Scientist: The target is a DinB family protein from Actinomycetota.

Target sequence: MTELAPDPELLPDADEAATLHSFLEYYRSVFIRKAEGLSDEQVRLTVGNSELTLLGLVRHMAEVERGWFRRRFMDIDCPFLYCGDPAAPGADGADPDGADPDGDFHPGPGDTMAEAMRALQVEIDFARAATAGVPMHTLALADPAWNRIPGWRPSLRWILVHLIEEYARHCGHADLLREVADGATGD

Starting minibinder sequence: MSDEEEFKEMLKKHPKLGKAFIEFAEAAQKEAEAEDGEEGEKALDELIEARIRVEEAVVETEKEEAAAQ

Modelled complex:
């Protein structure tokens, strides 16, 4: 029996839904693998003048998954994990009720990669359940009030492509951060 | 355990939530097949109702998890 790679299989001859789902599953797996197996100090390292860290990237992707699949696709009102309500006063941290729109990248001393990975996994599980068997042209149910384009509702295919784009871009960031942390390279 | 196996285990633990997601997908399939006009509007209303049932199941599941502490 051929040992399967830990990453999900890409499906080069599948229909649209299977193609998009398999690419998203692949990049979820690759992204997570780039942030695993490091110490608490290593996941907080930065490169140059950037504030990007592996810990911040995992927290960021949990917020991205939650925002797109819970809030926008399913129109479910739910609190932010790390960022708070970006409409709240004092988004720069002056408000003690505490919207920090970059809060995903501002972990406190007690925040851990283990918690961030658990949070990301919870959001991935929700996203899998909410989209399984759903046609690709199904429109997001939320009509976001902050959107300058009235009635804009992206299709599920648009959301899946956007998530693939997010993960691929942040896999690139994660590659550089991982290389600084322990010299590892690869996909 | 694979990610698919973890998802299936979570749904077994919370069968009402699993049922709600299945019904949502079924409503979405009907909406996709519906003709424009009244049929399409009715199918969309049913999809919105299915989404509401997903949200209710999520809240109930969270309460069950908290009570199990």
């Amino acid at each position: 029996m051929t040992e399967l790679a830990p990453d999900p299989e890409l499906l080069p001859d599948a229909d649209e839904a299977a193609t998009l789902h398999s690419f998203l599953e692949y990049y979820r797996s690759v992204f997570i693998r780039k942030a695993e197996g490091l110490s608490d100090e290593q996941v907080r390292l930065t490169v140059g003048n950037s504030e990007l860290t592996l810990l911040g990237l995992v927290r960021h992707m949990a917020e991205v998954e939650r925002g797109w699949f819970r809030r926008r696709f399913m129109d479910i009102d739910c609190p932010f994990l790390y960022c708070g309500d970006p409409a709240a006063p004092g988004a720069d941290g002056a408000d003690p009720d505490g919207a920090d729109p970059d809060g995903d990248f501002h972990p406190g001393p007690g925040d851990t990669m283990a918690e961030a990975m658990r949070a990301l996994q919870v959001e991935i599980d929700f996203a899998r359940a909410a989209t399984a068997g759903v046609p690709m042209h199904t429109l997001a149910l939320a009509d976001p009030a902050w959107n300058r384009i009235p009635g804009w509702r992206p299709s599920l295919r648009w959301i899946l492509v956007h998530l693939i784009e997010e993960y691929a871009r942040h896999c690139g960031h994660a590659d550089l951060l991982r290389e600084v942390a322990d010299g590892a390279t690869g996909d | 355990m694979s990610d698919e196996e973890e998802f299936k285990e979570m749904l077994k633990k919370h069968p009402k939530l699993g049922k709600a997601f299945i019904e949502f997908a079924e409503a979405a399939q009907k909406e996709a097949e519906a003709e424009d006009g009244e049929e399409g509007e009715k199918a969309l209303d049913e999809l919105i109702e299915a989404r509401i049932r997903v949200e209710e199941a999520v809240v109930e599941t969270e309460k069950e998890e908290a009570a199990a502490q």

All structures and effects of sequence changes here are computed predictions, not measurements.

What does A to F at position 32 of the binder do?

Colleague: It gives a poorer predicted binder. In helix 2, A32 rests against the target's P135 and H137. The phenylalanine does too, but the binder's Q29 loses its hydrogen bond to the backbone of target G133. The bulky ring may keep the helix from settling as closely. The starting design remains the parent.

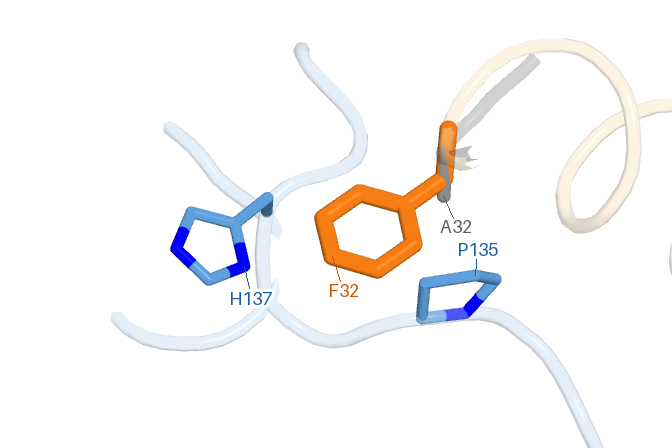
A to F at binder position 32 beside target P135 and H137, with the old side chain gray, the new one orange and target residues blue. Dashes in these pictures mark polar contacts in a single prediction; the text follows the consensus of the predictions, so the two can differ.

Scientist: What about F to I at position 24?

Colleague: The modelled interaction gets much weaker. F24, in helix 2, sits in a hydrophobic patch formed by target F73, M74, V134 and L141. With isoleucine, the binder cannot be placed reliably. A smaller, branched side chain probably cannot cover the patch as a ring does. F24 stays.

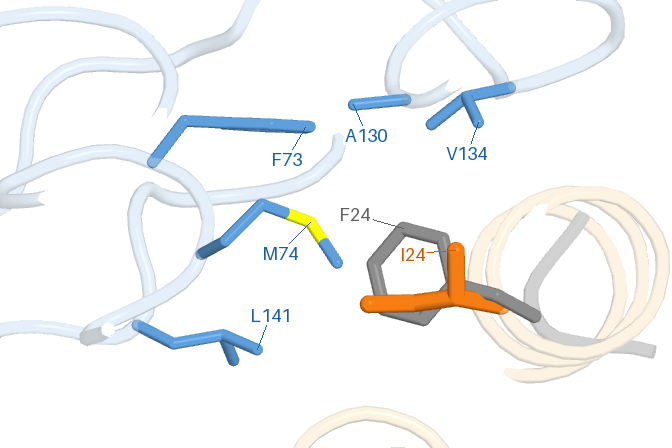
F to I at position 24, overlaid on the parent's pose, with target F73, M74, A130, V134 and L141.

Scientist: And R to N at position 51?

Colleague: That design is far less likely to bind, by the model. From helix 3, R51 lies against target M74 and L141, hydrogen bonds to the backbone of M74 and D75, and forms a salt bridge with D75. Asparagine leaves the binding arrangement uncertain, plausibly because it has neither the reach nor the charge. The parent is unchanged.

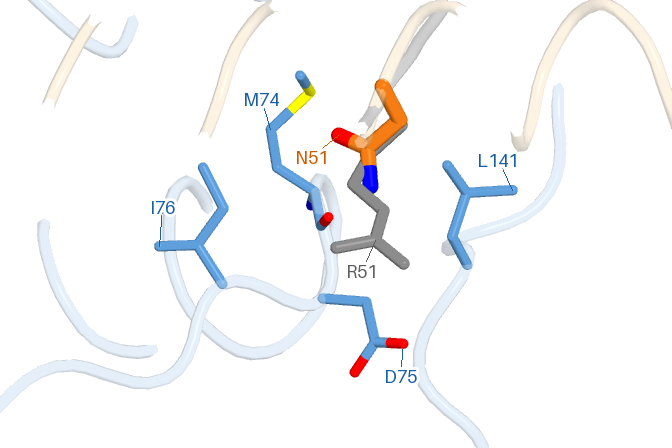
R to N at position 51, overlaid on the parent's pose, with target M74, D75, I76 and L141.

Scientist: How does F to I at position 21 fare?

Colleague: It is predicted to impair binding severely, so F21 is kept. This helix 2 ring covers target F126, A129 and A130, and the isoleucine design finds no dependable placement. Hydrophobic character alone seems insufficient here, at least in this parent.

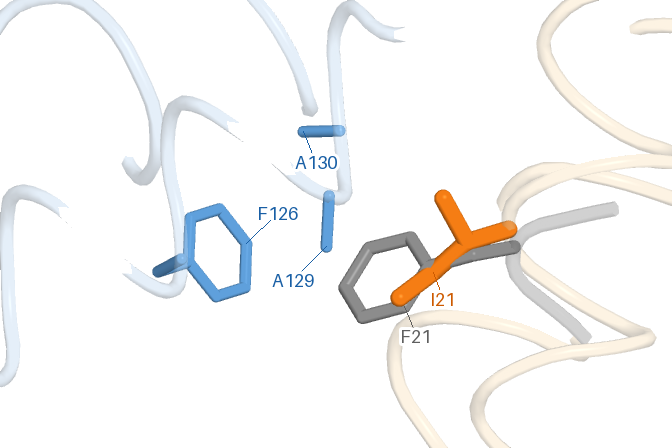
F to I at position 21, overlaid on the parent's pose, with target F126, A129 and A130.

Scientist: What happens with R to K at position 51?

Colleague: This is a far better predicted binder, and it becomes the parent. Lysine keeps the packing against target M74 and L141, along with the salt bridge and backbone hydrogen bond to D75. It gives up the hydrogen bond to the M74 backbone. Its slimmer charged tip may fit more easily, but the contacts alone do not explain so large a gain.

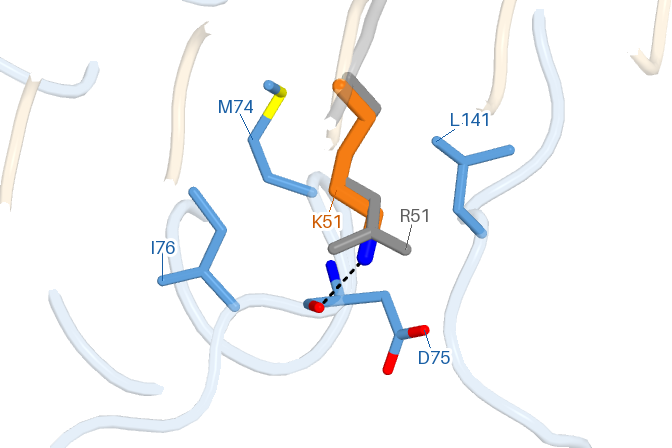
R to K at position 51, with target M74, D75, I76 and L141.

Scientist: From there, K to W at position 51?

Colleague: Predicted binding falls sharply, and K51 stays. Tryptophan offers plenty of hydrophobic surface but cannot replace the salt bridge to target D75, and no convincing complex emerges. Lost charge, added bulk or both could be responsible.

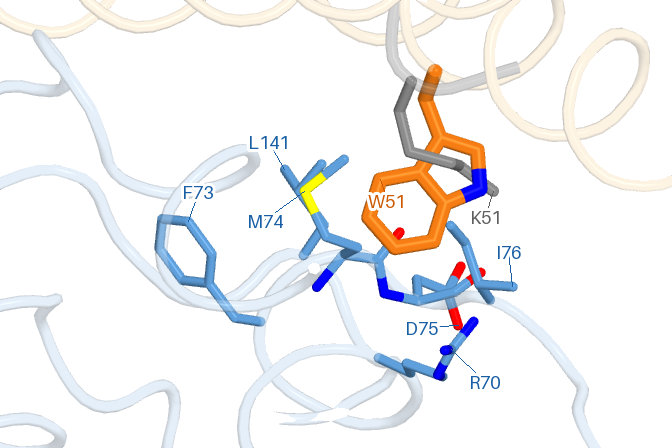
K to W at position 51, overlaid on the parent's pose, with target R70, F73, M74, D75, I76 and L141.

Scientist: What about F to H at position 7 together with I to R at position 48?

Colleague: The pair is predicted to improve binding, and both swaps carry forward. In helix 1, the parent's F7 touches target D125 and A129. H7 instead rests on A132 and hydrogen bonds to the backbone of A129 and A132, which a phenyl ring cannot do. The binder's D3 also gains contact with target A132 and G133, including a hydrogen bond to the G133 backbone.

In helix 3, I48 has no consistent partner, while R48 sits near target R153, a potentially repulsive pairing. The helix 1 contacts look more helpful, but the swaps come together, so neither can take the credit.

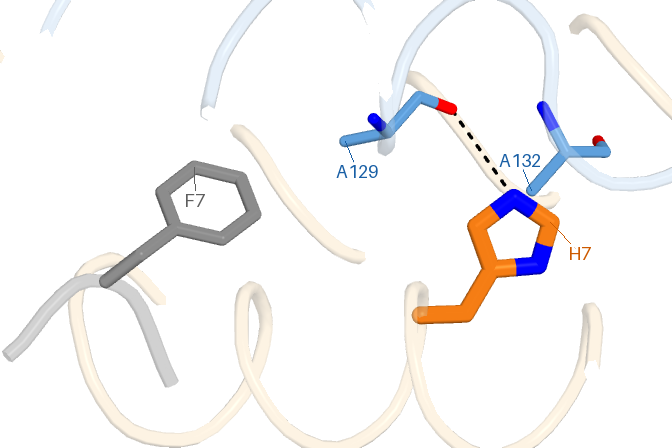
F to H at position 7, the old binder overlaid on the new pose, with target A129 and A132.

Scientist: And E to I at position 6?

Colleague: The modelled interaction gets stronger, making this the parent. E6, in helix 1, lies against target R128 and A132, but its negative charge is close to target E25. Isoleucine keeps that packing, adds A129 and removes the charge. Less repulsion and more hydrophobic contact probably outweigh the loss of the hydrogen bond from binder H7 to target A132.

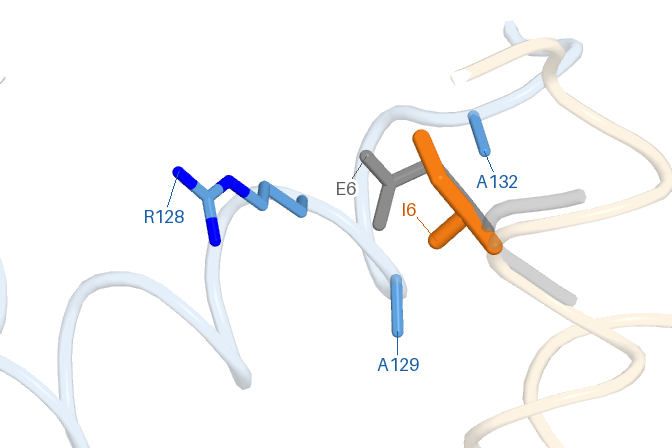
E to I at position 6, with target R128, A129 and A132.

Scientist: What does A to S at position 32 do?

Colleague: Predicted binding is about the same, so the parent keeps A32. Serine is nearly as small and meets the same target residues, P135 and H137. The binder's H7 loses its packing against target A129, at no evident cost.

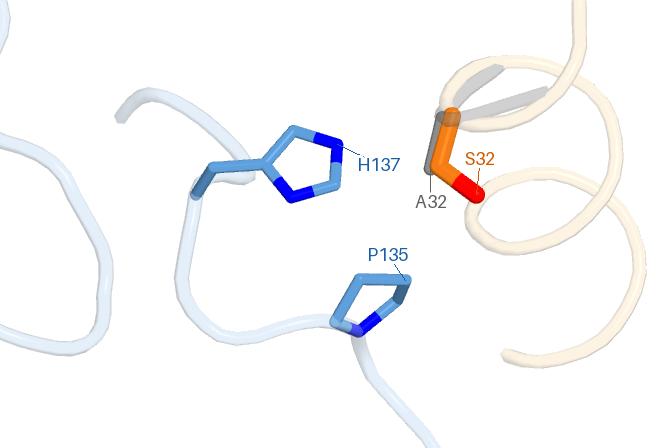
A to S at position 32, with target P135 and H137.

Scientist: How about F to V at position 21?

Colleague: The design is about as likely to bind, by the model, and F21 stays. Valine still touches target A129 and A130 but no longer reaches F126, which the binder's V54 and V58 now contact. Binder H7 regains its hydrogen bond to target A132, while packing is lost between H7 and target A129 and between binder A28 and target V134.

Helix 3 may be compensating for the missing ring. Isoleucine is tested in an earlier parent, so the intervening swaps may have made this position more forgiving.

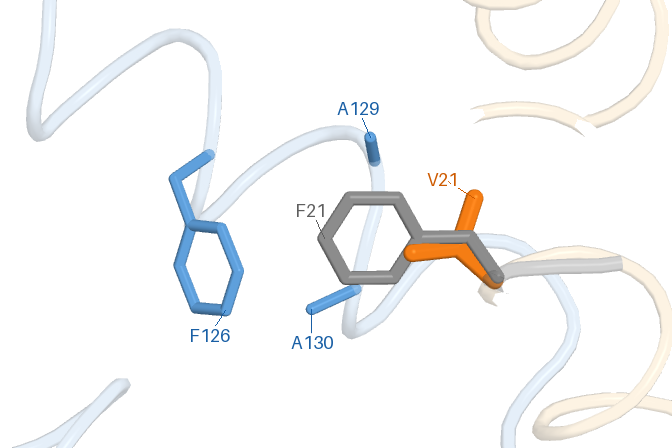
F to V at position 21, with target F126, A129 and A130.

Scientist: And R to K at position 48?

Colleague: The modelled interaction hardly changes. Lysine is no longer close to target R153 and finds no lasting partner of its own. That suggests the like-charge pairing costs little, and R48 remains.

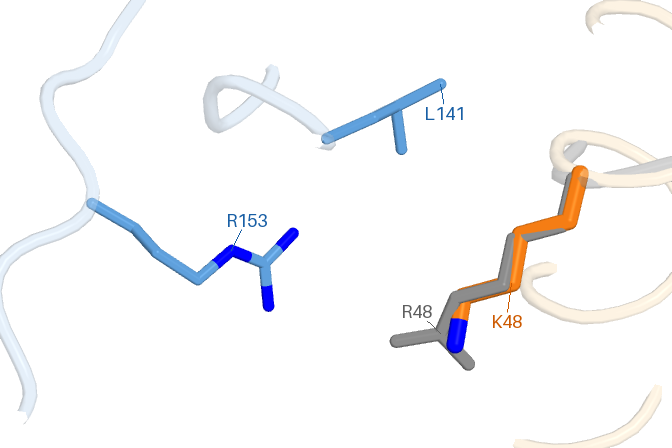
R to K at position 48, with target L141 and R153.

Scientist: What comes of K to M at position 51?

Colleague: A much poorer predicted binder. In this parent, K51 lies along target M74, D75, I76 and L141, with its salt bridge and backbone hydrogen bond to D75. The methionine design docks differently, putting M51 against target D125, F126 and A129. Methionine is long and flexible like lysine but neutral, which suggests that the charged tip helps set the binder's orientation. K51 is retained.

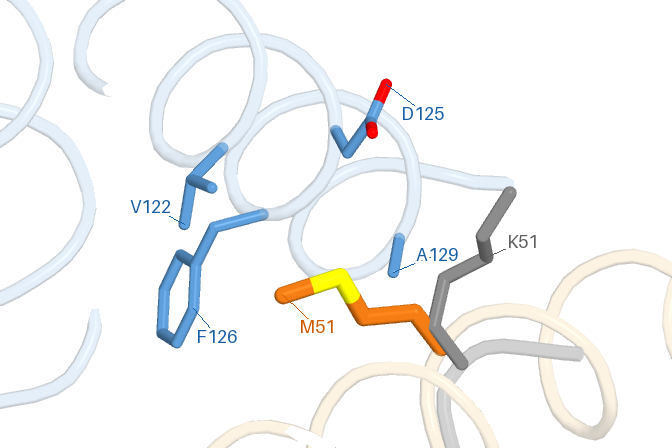
K to M at position 51, the old binder overlaid on the new pose, with target V122, D125, F126 and A129.

Scientist: What about F to S at position 21?

Colleague: That swap is predicted to impair binding greatly and is dropped. Serine touches target A129 and hydrogen bonds to its backbone, but loses F126 and A130. The binder's I6 and H7 both lose hold of A129. New contacts appear, from binder H7 to the target A132 backbone, V58 to target F126, and E62 in a salt bridge with target R70, yet they do not make up the difference. A small polar group probably covers this nonpolar surface too poorly.

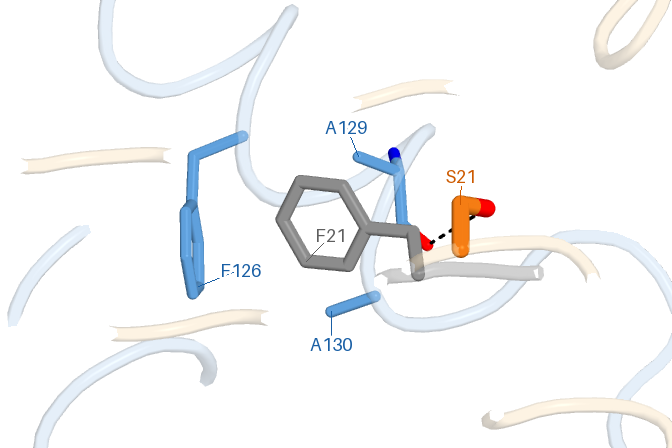
F to S at position 21, with target F126, A129 and A130.

Scientist: How does I to V at position 6 compare?

Colleague: It is a comparable predicted binder. Valine reaches the same target residues, R128, A129 and A132, though binder H7 stops packing against A129. Either branched hydrophobic side chain seems adequate, and the parent keeps I6.

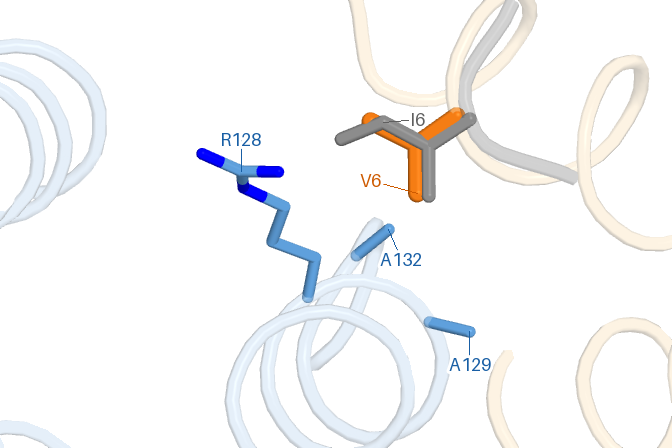
I to V at position 6, with target R128, A129 and A132.

Scientist: And F to W at position 24?

Colleague: Predicted binding holds level, so F24 stays. Tryptophan keeps target F73, M74 and L141, trades V134 for A130, and hydrogen bonds to the A130 backbone. Meanwhile, binder L47 and H7 lose their packing against target L141 and A129, respectively. Set beside the isoleucine result, this suggests the patch wants a broad aromatic ring and accepts either size.

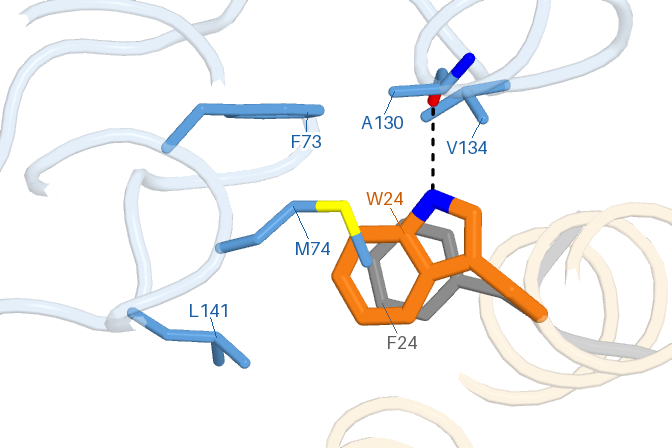
F to W at position 24, with target F73, M74, A130, V134 and L141.

Scientist: What does Q to S at position 29 do?

Colleague: It makes little difference to the modelled interaction. From helix 2, Q29 hydrogen bonds to the backbone of target G133 and leans on P135, whereas serine only grazes them. Binder H7 also loses its packing against target A129. The glutamine's contacts appear dispensable in this parent, although Q29 stays.

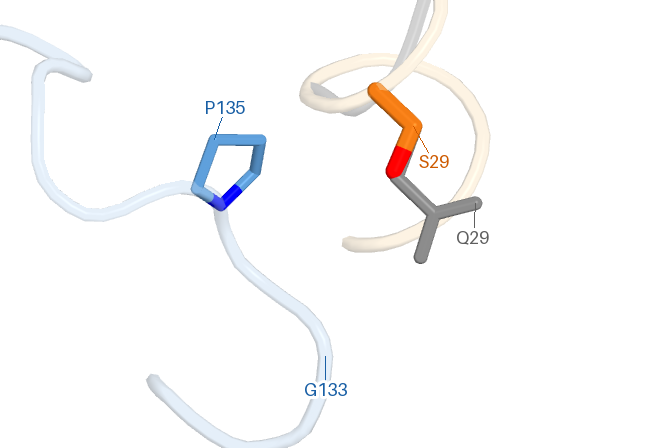
Q to S at position 29, with target G133 and P135.

Scientist: How about A to E at position 32?

Colleague: By the model, binding is about as likely as before, and A32 remains. Glutamate keeps target P135 but not H137, and binder H7 and A28 lose packing against target A129 and V134, respectively. Its flexible chain may be easier to accommodate than a phenyl ring, though those swaps are made in different parents.

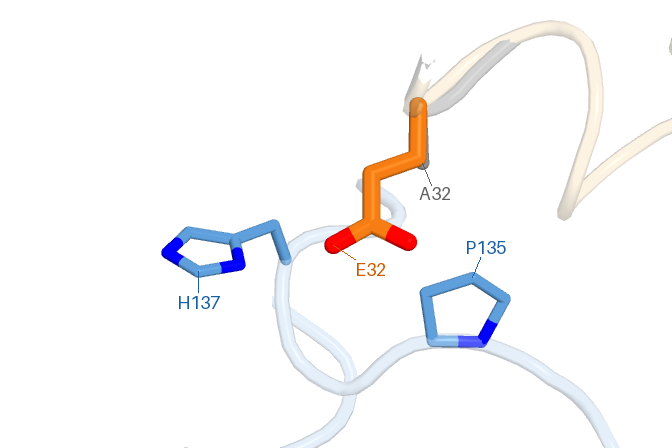
A to E at position 32, with target P135 and H137.

Scientist: And R to P at position 48?

Colleague: The modelled interaction gets weaker, so R48 stays. Proline removes the charge near target R153 and makes no persistent contact itself. Over in helix 2, binder A28 loses target V134 and A32 loses target H137. Proline lacks the backbone hydrogen a helix relies on, so it may distort helix 3 and shift its neighbour.

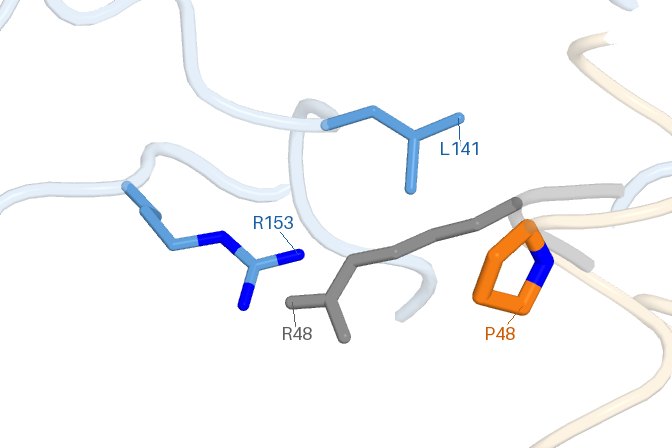
R to P at position 48, with target L141 and R153.

Scientist: Which design is best overall?

Colleague: The one combining E to I at position 6, F to H at position 7, I to R at position 48 and R to K at position 51. It is a far better predicted binder than the start, with a confidently modelled interface.

Its sequence is: MSDEEIHKEMLKKHPKLGKAFIEFAEAAQKEAEAEDGEEGEKALDELREAKIRVEEAVVETEKEEAAAQ

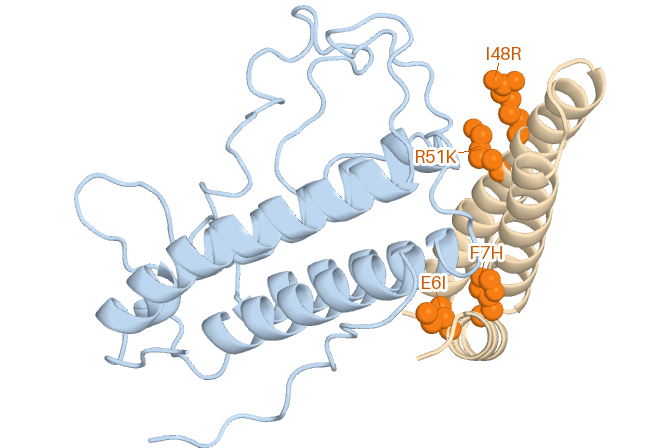
The whole final complex, target pale blue and binder pale orange, with side chains that differ from the start as orange spheres.

Scientist: So what does this target want from a binder?

Colleague: The predictions favor a long, positive side chain at binder position 51, lysine well ahead of arginine, to pair with target D75 while lying across M74 and L141. They favor an aromatic ring at 24 for the patch around target F73 and M74. Position 21 needs nonpolar cover for target A129 and A130. Phenylalanine is the safest choice there, since valine is tolerated in the later parent but isoleucine fares badly in the starting one.

In helix 1, they favor isoleucine or valine at 6 over an acid near target E25. H7 hydrogen bonds to the target backbone, though its predicted benefit is seen only together with R48. There is more freedom elsewhere, with serine accepted at 29, serine or glutamate at 32, and lysine at 48.

The predictions argue against a neutral residue at 51, giving up the ring at 24, serine at 21, a bulky ring at 32, and proline at 48 within helix 3.